# Fitting a helical minibinder to a DUF433 protein

A lone tyrosine, set in a loop beside a proline, is the only aromatic residue in this arginine-rich site on a bacterial DUF433 domain-containing protein.

Target sequence: MENSRITFDPARMRGQACIRNLRIPVATVVRCVASRMTMPEILAAYPELEEADIDAALQYAATLTEDRVIPLVQTPS

Starting minibinder, 82 residues: SEEELYREFREELAKVFKKLIKELKKKLSDPKEILIEAMNKAMDILEKNPKFKKIFEEEPYDEIAEIEAEVYRAFEEELENQ

In silico complex, binder last:
Amino acid sequence: MENSRITFDPARMRGQACIRNLRIPVATVVRCVASRMTMPEILAAYPELEEADIDAALQYAATLTEDRVIPLVQTPS
Amino acid sequence: SEEELYREFREELAKVFKKLIKELKKKLSDPKEILIEAMNKAMDILEKNPKFKKIFEEEPYDEIAEIEAEVYRAFEEELENQ
Repeated sequence: MENSRITFDPARMRGQACIRNLRIPVATVVRCVASRMTMPEILAAYPELEEADIDAALQYAATLTEDRVIPLVQTPS
Repeated sequence: SEEELYREFREELAKVFKKLIKELKKKLSDPKEILIEAMNKAMDILEKNPKFKKIFEEEPYDEIAEIEAEVYRAFEEELENQ
């Protein structure tokens, strides 16, 4: 699933996933939610963000965990 | 000395940001678009400045985003005091 609000620019934030054309990493948004910040609190803390940006960040993070849950156990010998 | 470097970074970022807002108001009419573009350009300029390069190479990602947000909030507070 492609997420148009998530960007990767090698020249910015060391290439990590960021929101649109901002210098705000997806990880920053995820940490805000993990700290139990509400949507209004996040938007007040980061005035550049939109409600859809927070949704996109969470969807992207969720996709990484769901689609990439692969057994990391070495092949049994 | 490290605290002084971050203080200088925040001050220079705020200064460049305000200058770029004035420039972009000549080209753009949407206030939110102006603010986003001004900050992006200001950060691009500071990232190229050798004095602040260490901040961009060594500082944790959350700290850079927080400094950016602090400058935004300080600017909005100034407008409210008009």

All structures and binding effects here were computed, not measured. Each mutant was built on the best design so far, called the template, and compared with it.

## R73K

If R73K were made, binding would probably be about the same. Neither version was placed reliably on the target, so this charge-preserving swap in binder helix 4 had no contacts to interpret. The starting design stayed the template.

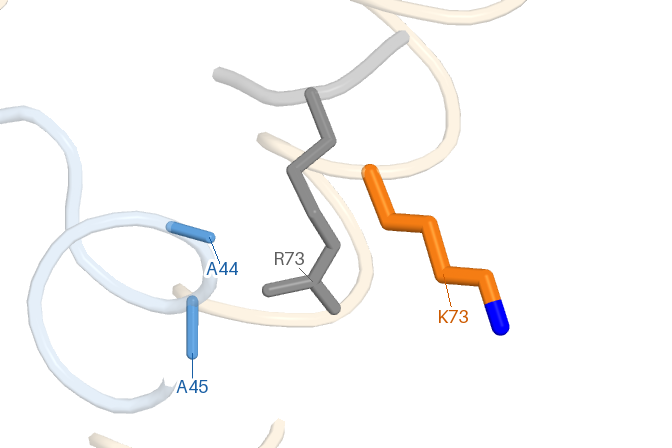
R73K near target Ala44 and Ala45, with the old side chain gray, the new one orange and target residues blue. Throughout, dashed lines are the polar contacts of just the one model drawn; only those that persist from model to model count as bonds in the text.

## K32Y

Predicted binding after K32Y deteriorated. An aromatic ring replaced a flexible positive side chain in binder helix 2, but the docking remained too uncertain to show why that hurt.

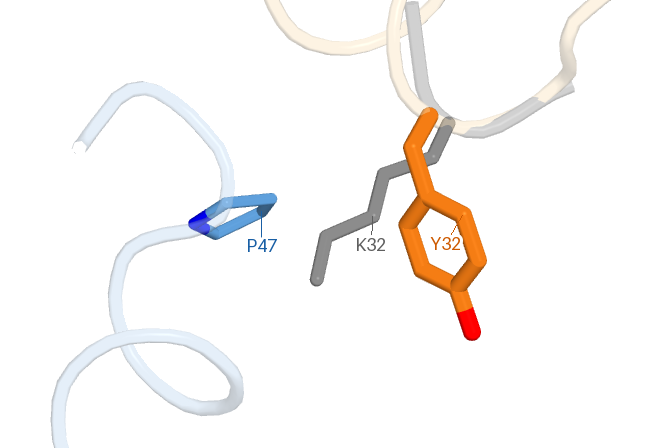
K32Y near target Pro47, with the old binder laid onto the new pose.

## E59A+E68Q+R73K

Put simply, E59A+E68Q+R73K made the modelled binder stick more tightly, and this mutant became the template. A credible complex now emerged. Binder Ala59, in a loop, made a backbone hydrogen bond to target Arg14. In helix 4, Gln68 lay against target Arg23 and hydrogen-bonded to its backbone, while Lys73 bonded to the backbone of target Ala44 and rested on Pro47.

Glutamine can donate a hydrogen bond where glutamate normally cannot, which may have helped. Still, the gain could not be assigned to one mutation, and R73K alone had been neutral.

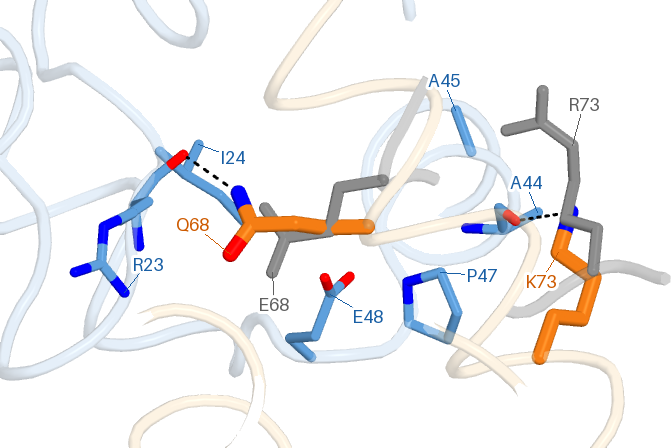
E68Q+R73K with target Arg23, Ile24, Ala44, Ala45, Pro47 and Glu48.

## Y61E+D62Q+Y72R

If Y61E+D62Q+Y72R were made, binding would probably be severely compromised. In the template's helix 4, Tyr61 had covered target Met13, Arg14, Gln16 and Pro25 and hydrogen-bonded to Arg14. Binder Asp62 had a hydrogen bond to target Thr28 and a salt bridge to Arg31, and binder Tyr72 lay on target Pro47 and Glu48. The mutant had no dependable docking, plausibly because two rings and an ion pair went at once.

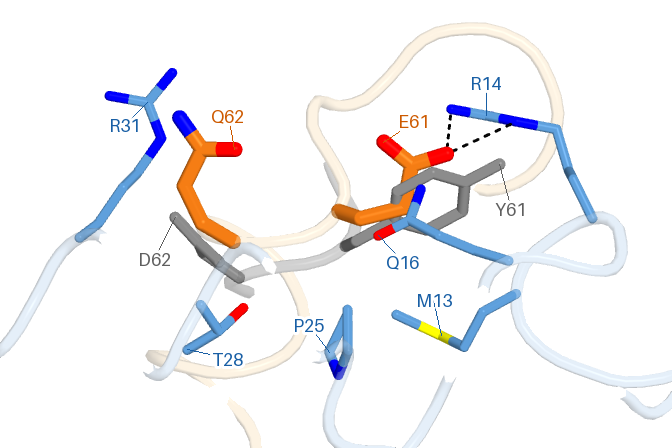
Y61E+D62Q with target Met13, Arg14, Gln16, Pro25, Thr28 and Arg31.

## Y72F

Computed binding after Y72F deteriorated sharply. Phenylalanine kept the ring that had lain on target Pro47 and Glu48, yet the binder lost its defined position. The hydroxyl apparently mattered, but no hydrogen bond had been seen for it, so the contacts did not explain the loss.

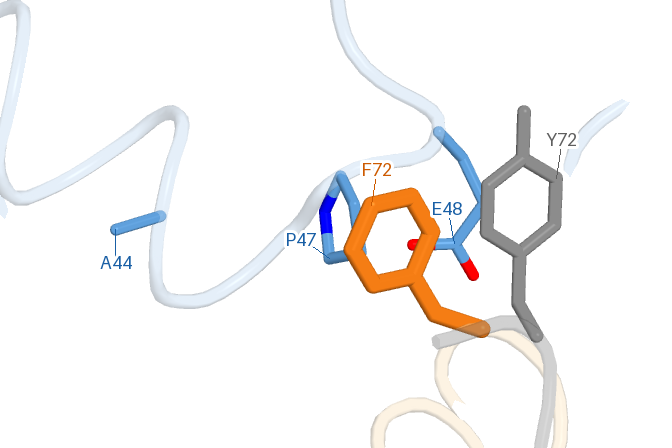
Y72F laid onto the template's pose, beside target Ala44, Pro47 and Glu48.

## F56M+E58Q

In short, F56M+E58Q loosened the binder's predicted hold. In helix 3, Phe56 had made a backbone hydrogen bond to target Arg14, which binder Glu58 only grazed. The mutant could not be placed with confidence. Methionine offers the same backbone groups, so the effect may have been indirect, perhaps through the shape of this helix end.

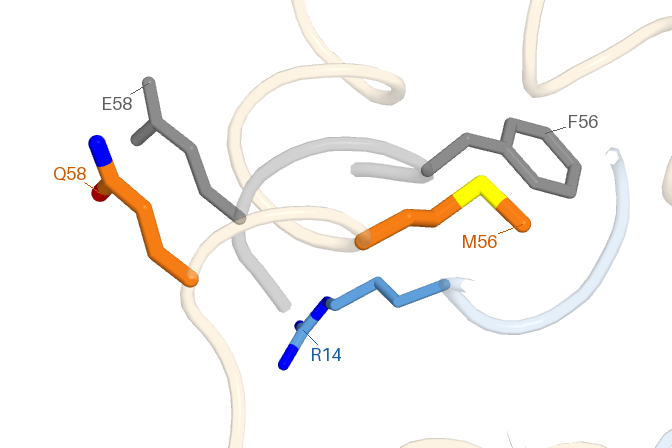
F56M+E58Q beside target Arg14.

## I36L

If I36L were made, binding would probably improve, and the mutation was carried forward. From binder helix 2, both isoleucine and leucine sat against target Leu22 and Glu48. The unchanged partners left the gain unexplained, although leucine branches farther from the backbone and generally suits a helix better.

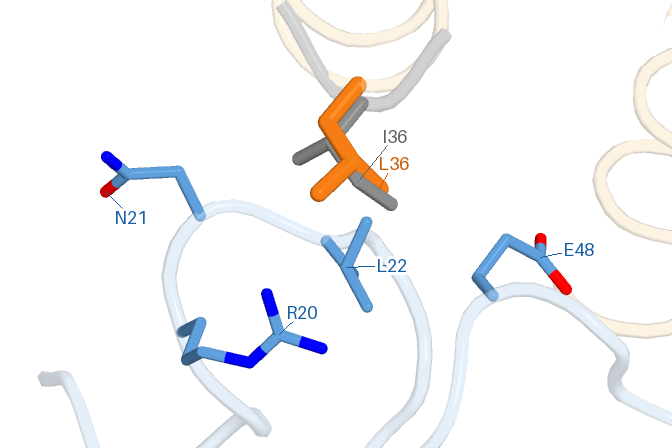
I36L with target Arg20, Asn21, Leu22 and Glu48.

## Y61L

Modelled binding after Y61L improved, and Leu61 entered the template. The leucine kept contact with target Met13, Arg14 and Gln16, while giving up the tyrosine's reach to Pro25 and its hydrogen bond to Arg14. That bond was evidently dispensable, suggesting that this part of helix 4 mainly needed nonpolar bulk against the methionine and the aliphatic stems of its neighbours.

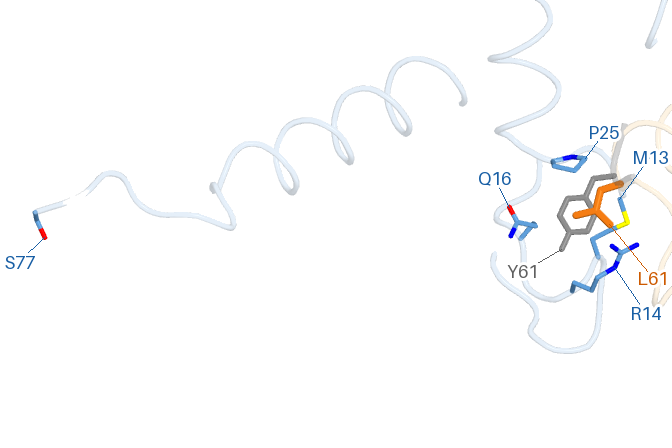
Y61L with target Met13, Arg14, Gln16, Pro25 and Ser77.

## M39K

Put simply, M39K made the binder stick far less tightly in the prediction. Met39, in binder helix 2, had no persistent contact with the target, and the lysine mutant found no reliable placement. A new charge may have disturbed local packing in this template, but the contacts offered no explanation.

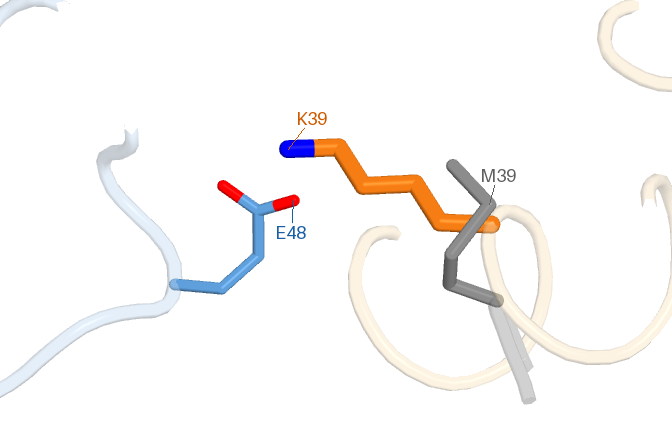
M39K near target Glu48.

## E23K+K41S+L61S

If E23K+K41S+L61S were made, binding would probably be badly compromised. Binder Glu23 in helix 1 and Lys41 in helix 2 had no lasting target partners, whereas Leu61 had nestled against target Met13, Arg14 and Gln16. The docking became uncertain. A small, polar serine at 61 was the natural suspect, though it was never tested alone.

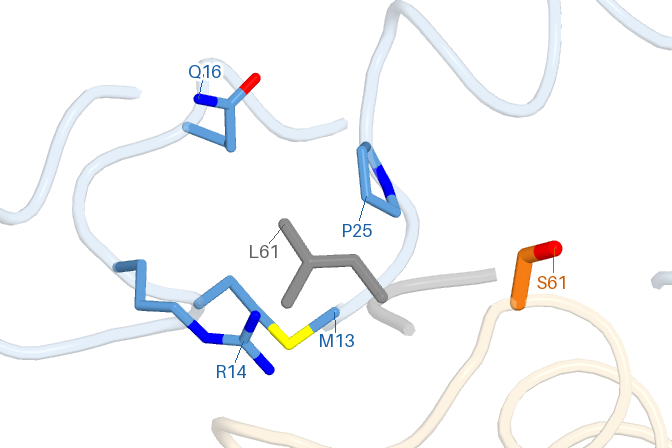
L61S laid onto the template's pose, with target Met13, Arg14, Gln16 and Pro25.

## A69S+Y72F

Predicted binding after A69S+Y72F fell steeply. In binder helix 4, Ala69 had touched target Tyr46, next to where binder Tyr72 met target Pro47 and Glu48. No trustworthy complex remained. Because Y72F alone had caused a large loss earlier, this mutant said little about the serine.

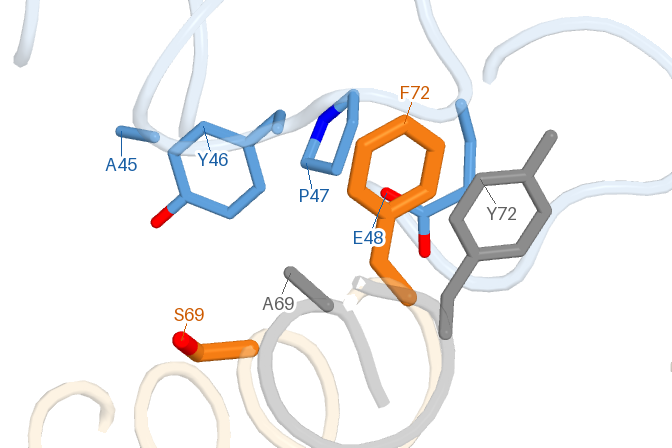
A69S+Y72F laid onto the template's pose, with target Ala45, Tyr46, Pro47 and Glu48.

## K73I

In plain terms, K73I greatly weakened the computed grip. Binder Lys73 had leaned on target Pro47, and with isoleucine the binder no longer docked convincingly. A long, flexible, charged side chain probably suited this spot better than a short, branched hydrophobe.

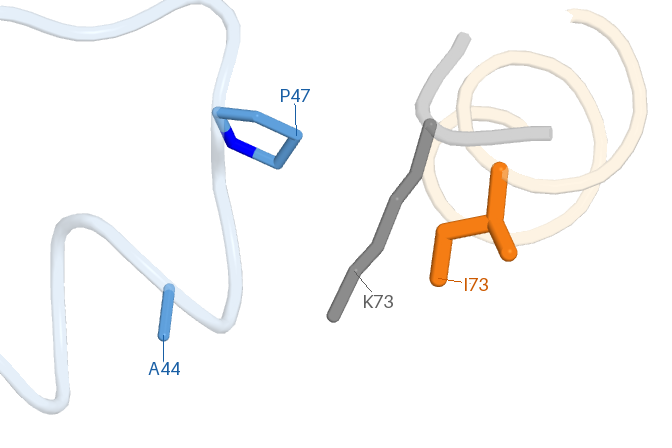
K73I laid onto the template's pose, beside target Ala44 and Pro47.

## E63D+A69S+E76Q

If E63D+A69S+E76Q were made, binding would probably improve, and all three helix 4 mutations joined the template. Ser69 kept the alanine's contact with target Tyr46 and added a hydrogen bond to target Glu48. Before and after, binder position 63 had no steady partner and position 76 only brushed target Pro47. Elsewhere, binder Leu61 gained packing against target Pro25, and binder Ala65 lost it against target Ile24. The new hydroxyl was the most visible candidate for the gain, but no mutant isolated it.

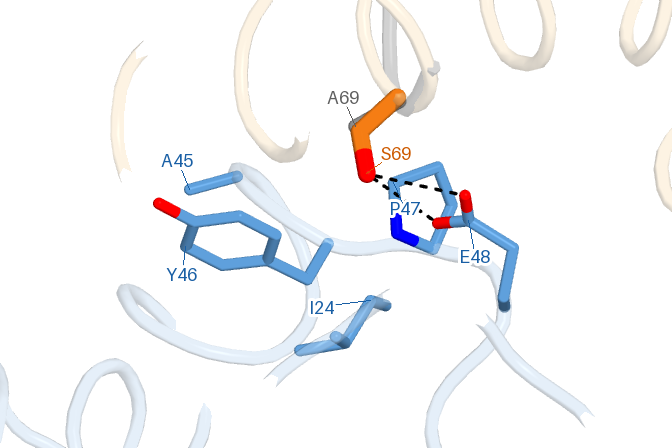
A69S with target Ile24, Ala45, Tyr46, Pro47 and Glu48.

## K32R

Expected binding after K32R remained comparable, so the template stood. Binder Lys32 had merely skimmed target Pro47, Glu48 and Glu50. Arginine hydrogen-bonded to the backbone of the first two and formed a salt bridge with the third, but also came close to target Arg20. Repulsion between those positive charges may have offset the new bonds.

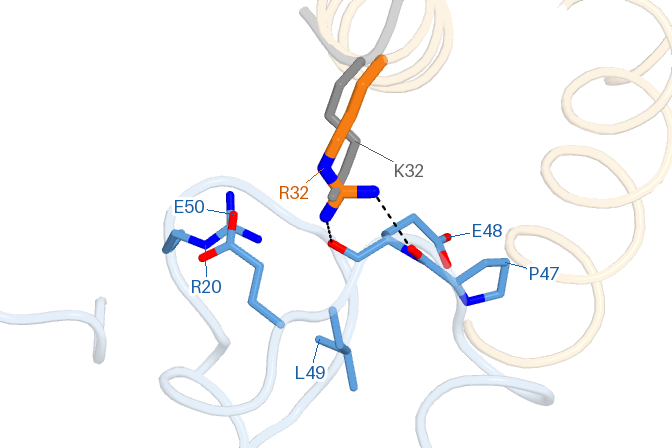
K32R with target Arg20, Pro47, Glu48, Leu49 and Glu50.

## K32R+M39K

Put simply, K32R+M39K tightened the predicted hold, and the pair was kept. Arg32 again bonded to the backbone of target Pro47 and Glu48 and sat near Arg20, now without the Glu50 bridge. Where Met39 had lacked a steady partner, Lys39 lay along target Glu48, formed a salt bridge with it and hydrogen-bonded to the backbone of target Leu22. Binder Gln68 also gained a bond to that backbone.

Since K32R alone was neutral on this template, the lysine appeared to make the difference, despite its earlier heavy cost. It may have needed Arg32, the intervening helix 4 mutations, or both.

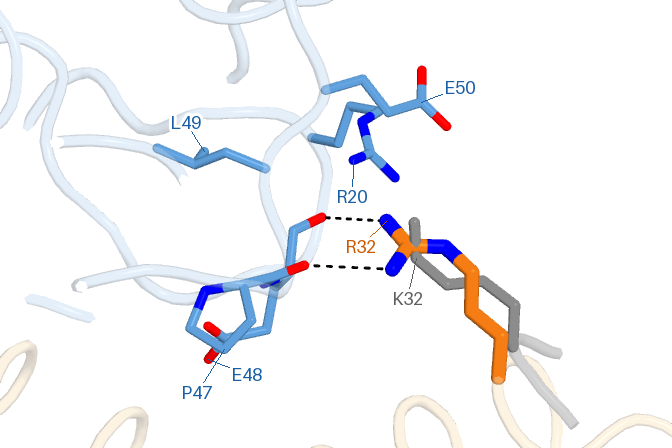
K32R in the double mutant, with target Arg20, Pro47, Glu48, Leu49 and Glu50.

## L61Y+A65L

If L61Y+A65L were made, binding would probably be greatly compromised. Tyr61 retained the leucine's contacts with target Met13, Arg14 and Gln16 and added a hydrogen bond to Gln16, but lost Pro25. Binder Ala65 had lightly touched target Met13, Arg23, Ile24, Pro25 and Tyr46, whereas Leu65 pressed on Met13, Ile24, Pro25 and Thr28.

Meanwhile, binder Asp62 lost its hydrogen bond and packing with target Thr28, and binder Ile64 came off target Met13. The combined bulk may have levered helix 4 out of position.

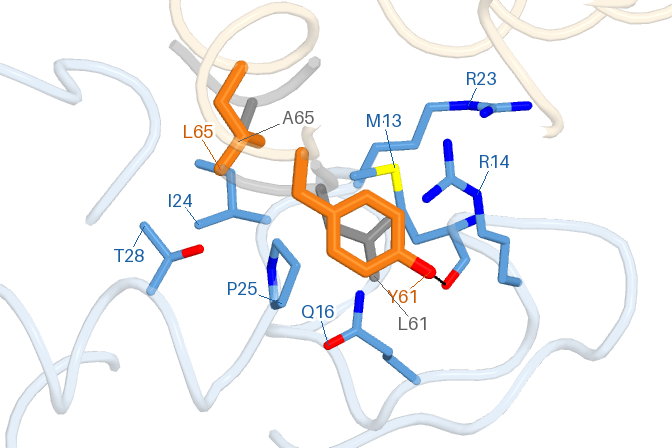
L61Y+A65L with target Met13, Arg14, Gln16, Arg23, Ile24, Pro25 and Thr28.

## The final design and what the target wants

The best design carried K32R+I36L+M39K+E59A+Y61L+E63D+E68Q+A69S+R73K+E76Q. It was predicted to bind far better than the start, with a confidently modelled interface.

Final sequence: SEEELYREFREELAKVFKKLIKELKKKLSDPREILLEAKNKAMDILEKNPKFKKIFEEAPLDDIAEIQSEVYKAFQEELENQ

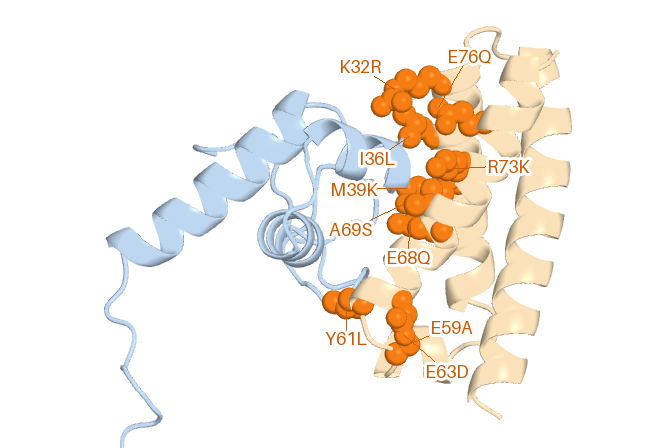
The final complex, with the target pale blue, the binder pale orange and side chains that differ from the start as orange spheres.

Along binder helix 4, the predictions favored leucine at 61 against the target's Met13 loop, aspartate at 62 for target Thr28 and Arg31, and glutamine at 68 for the backbone of target Leu22 and Arg23. A small serine at 69, tyrosine at 72 and lysine at 73 met the target stretch from Ala44 to Glu48. The choices at 62, 68 and 69 rested only on combined mutations.

In helix 2, they favored leucine at 36 and, alongside Arg32, lysine at 39, all facing target Glu48. Binder Asn40, Met43, Asp44 and Glu47, never varied, gathered around target Arg23, with Asn40 and Asp44 also reaching target Arg12. The end of helix 3 and the following loop held target Arg14 through backbone hydrogen bonds.

The predictions disfavored phenylalanine at 72, isoleucine at 73, and combinations that put serine or glutamate at 61 or enlarged 61 and 65 together. Extra hydrogen bonds did not guarantee a predicted gain, and the value of a charge at 39 depended on the rest of the binder.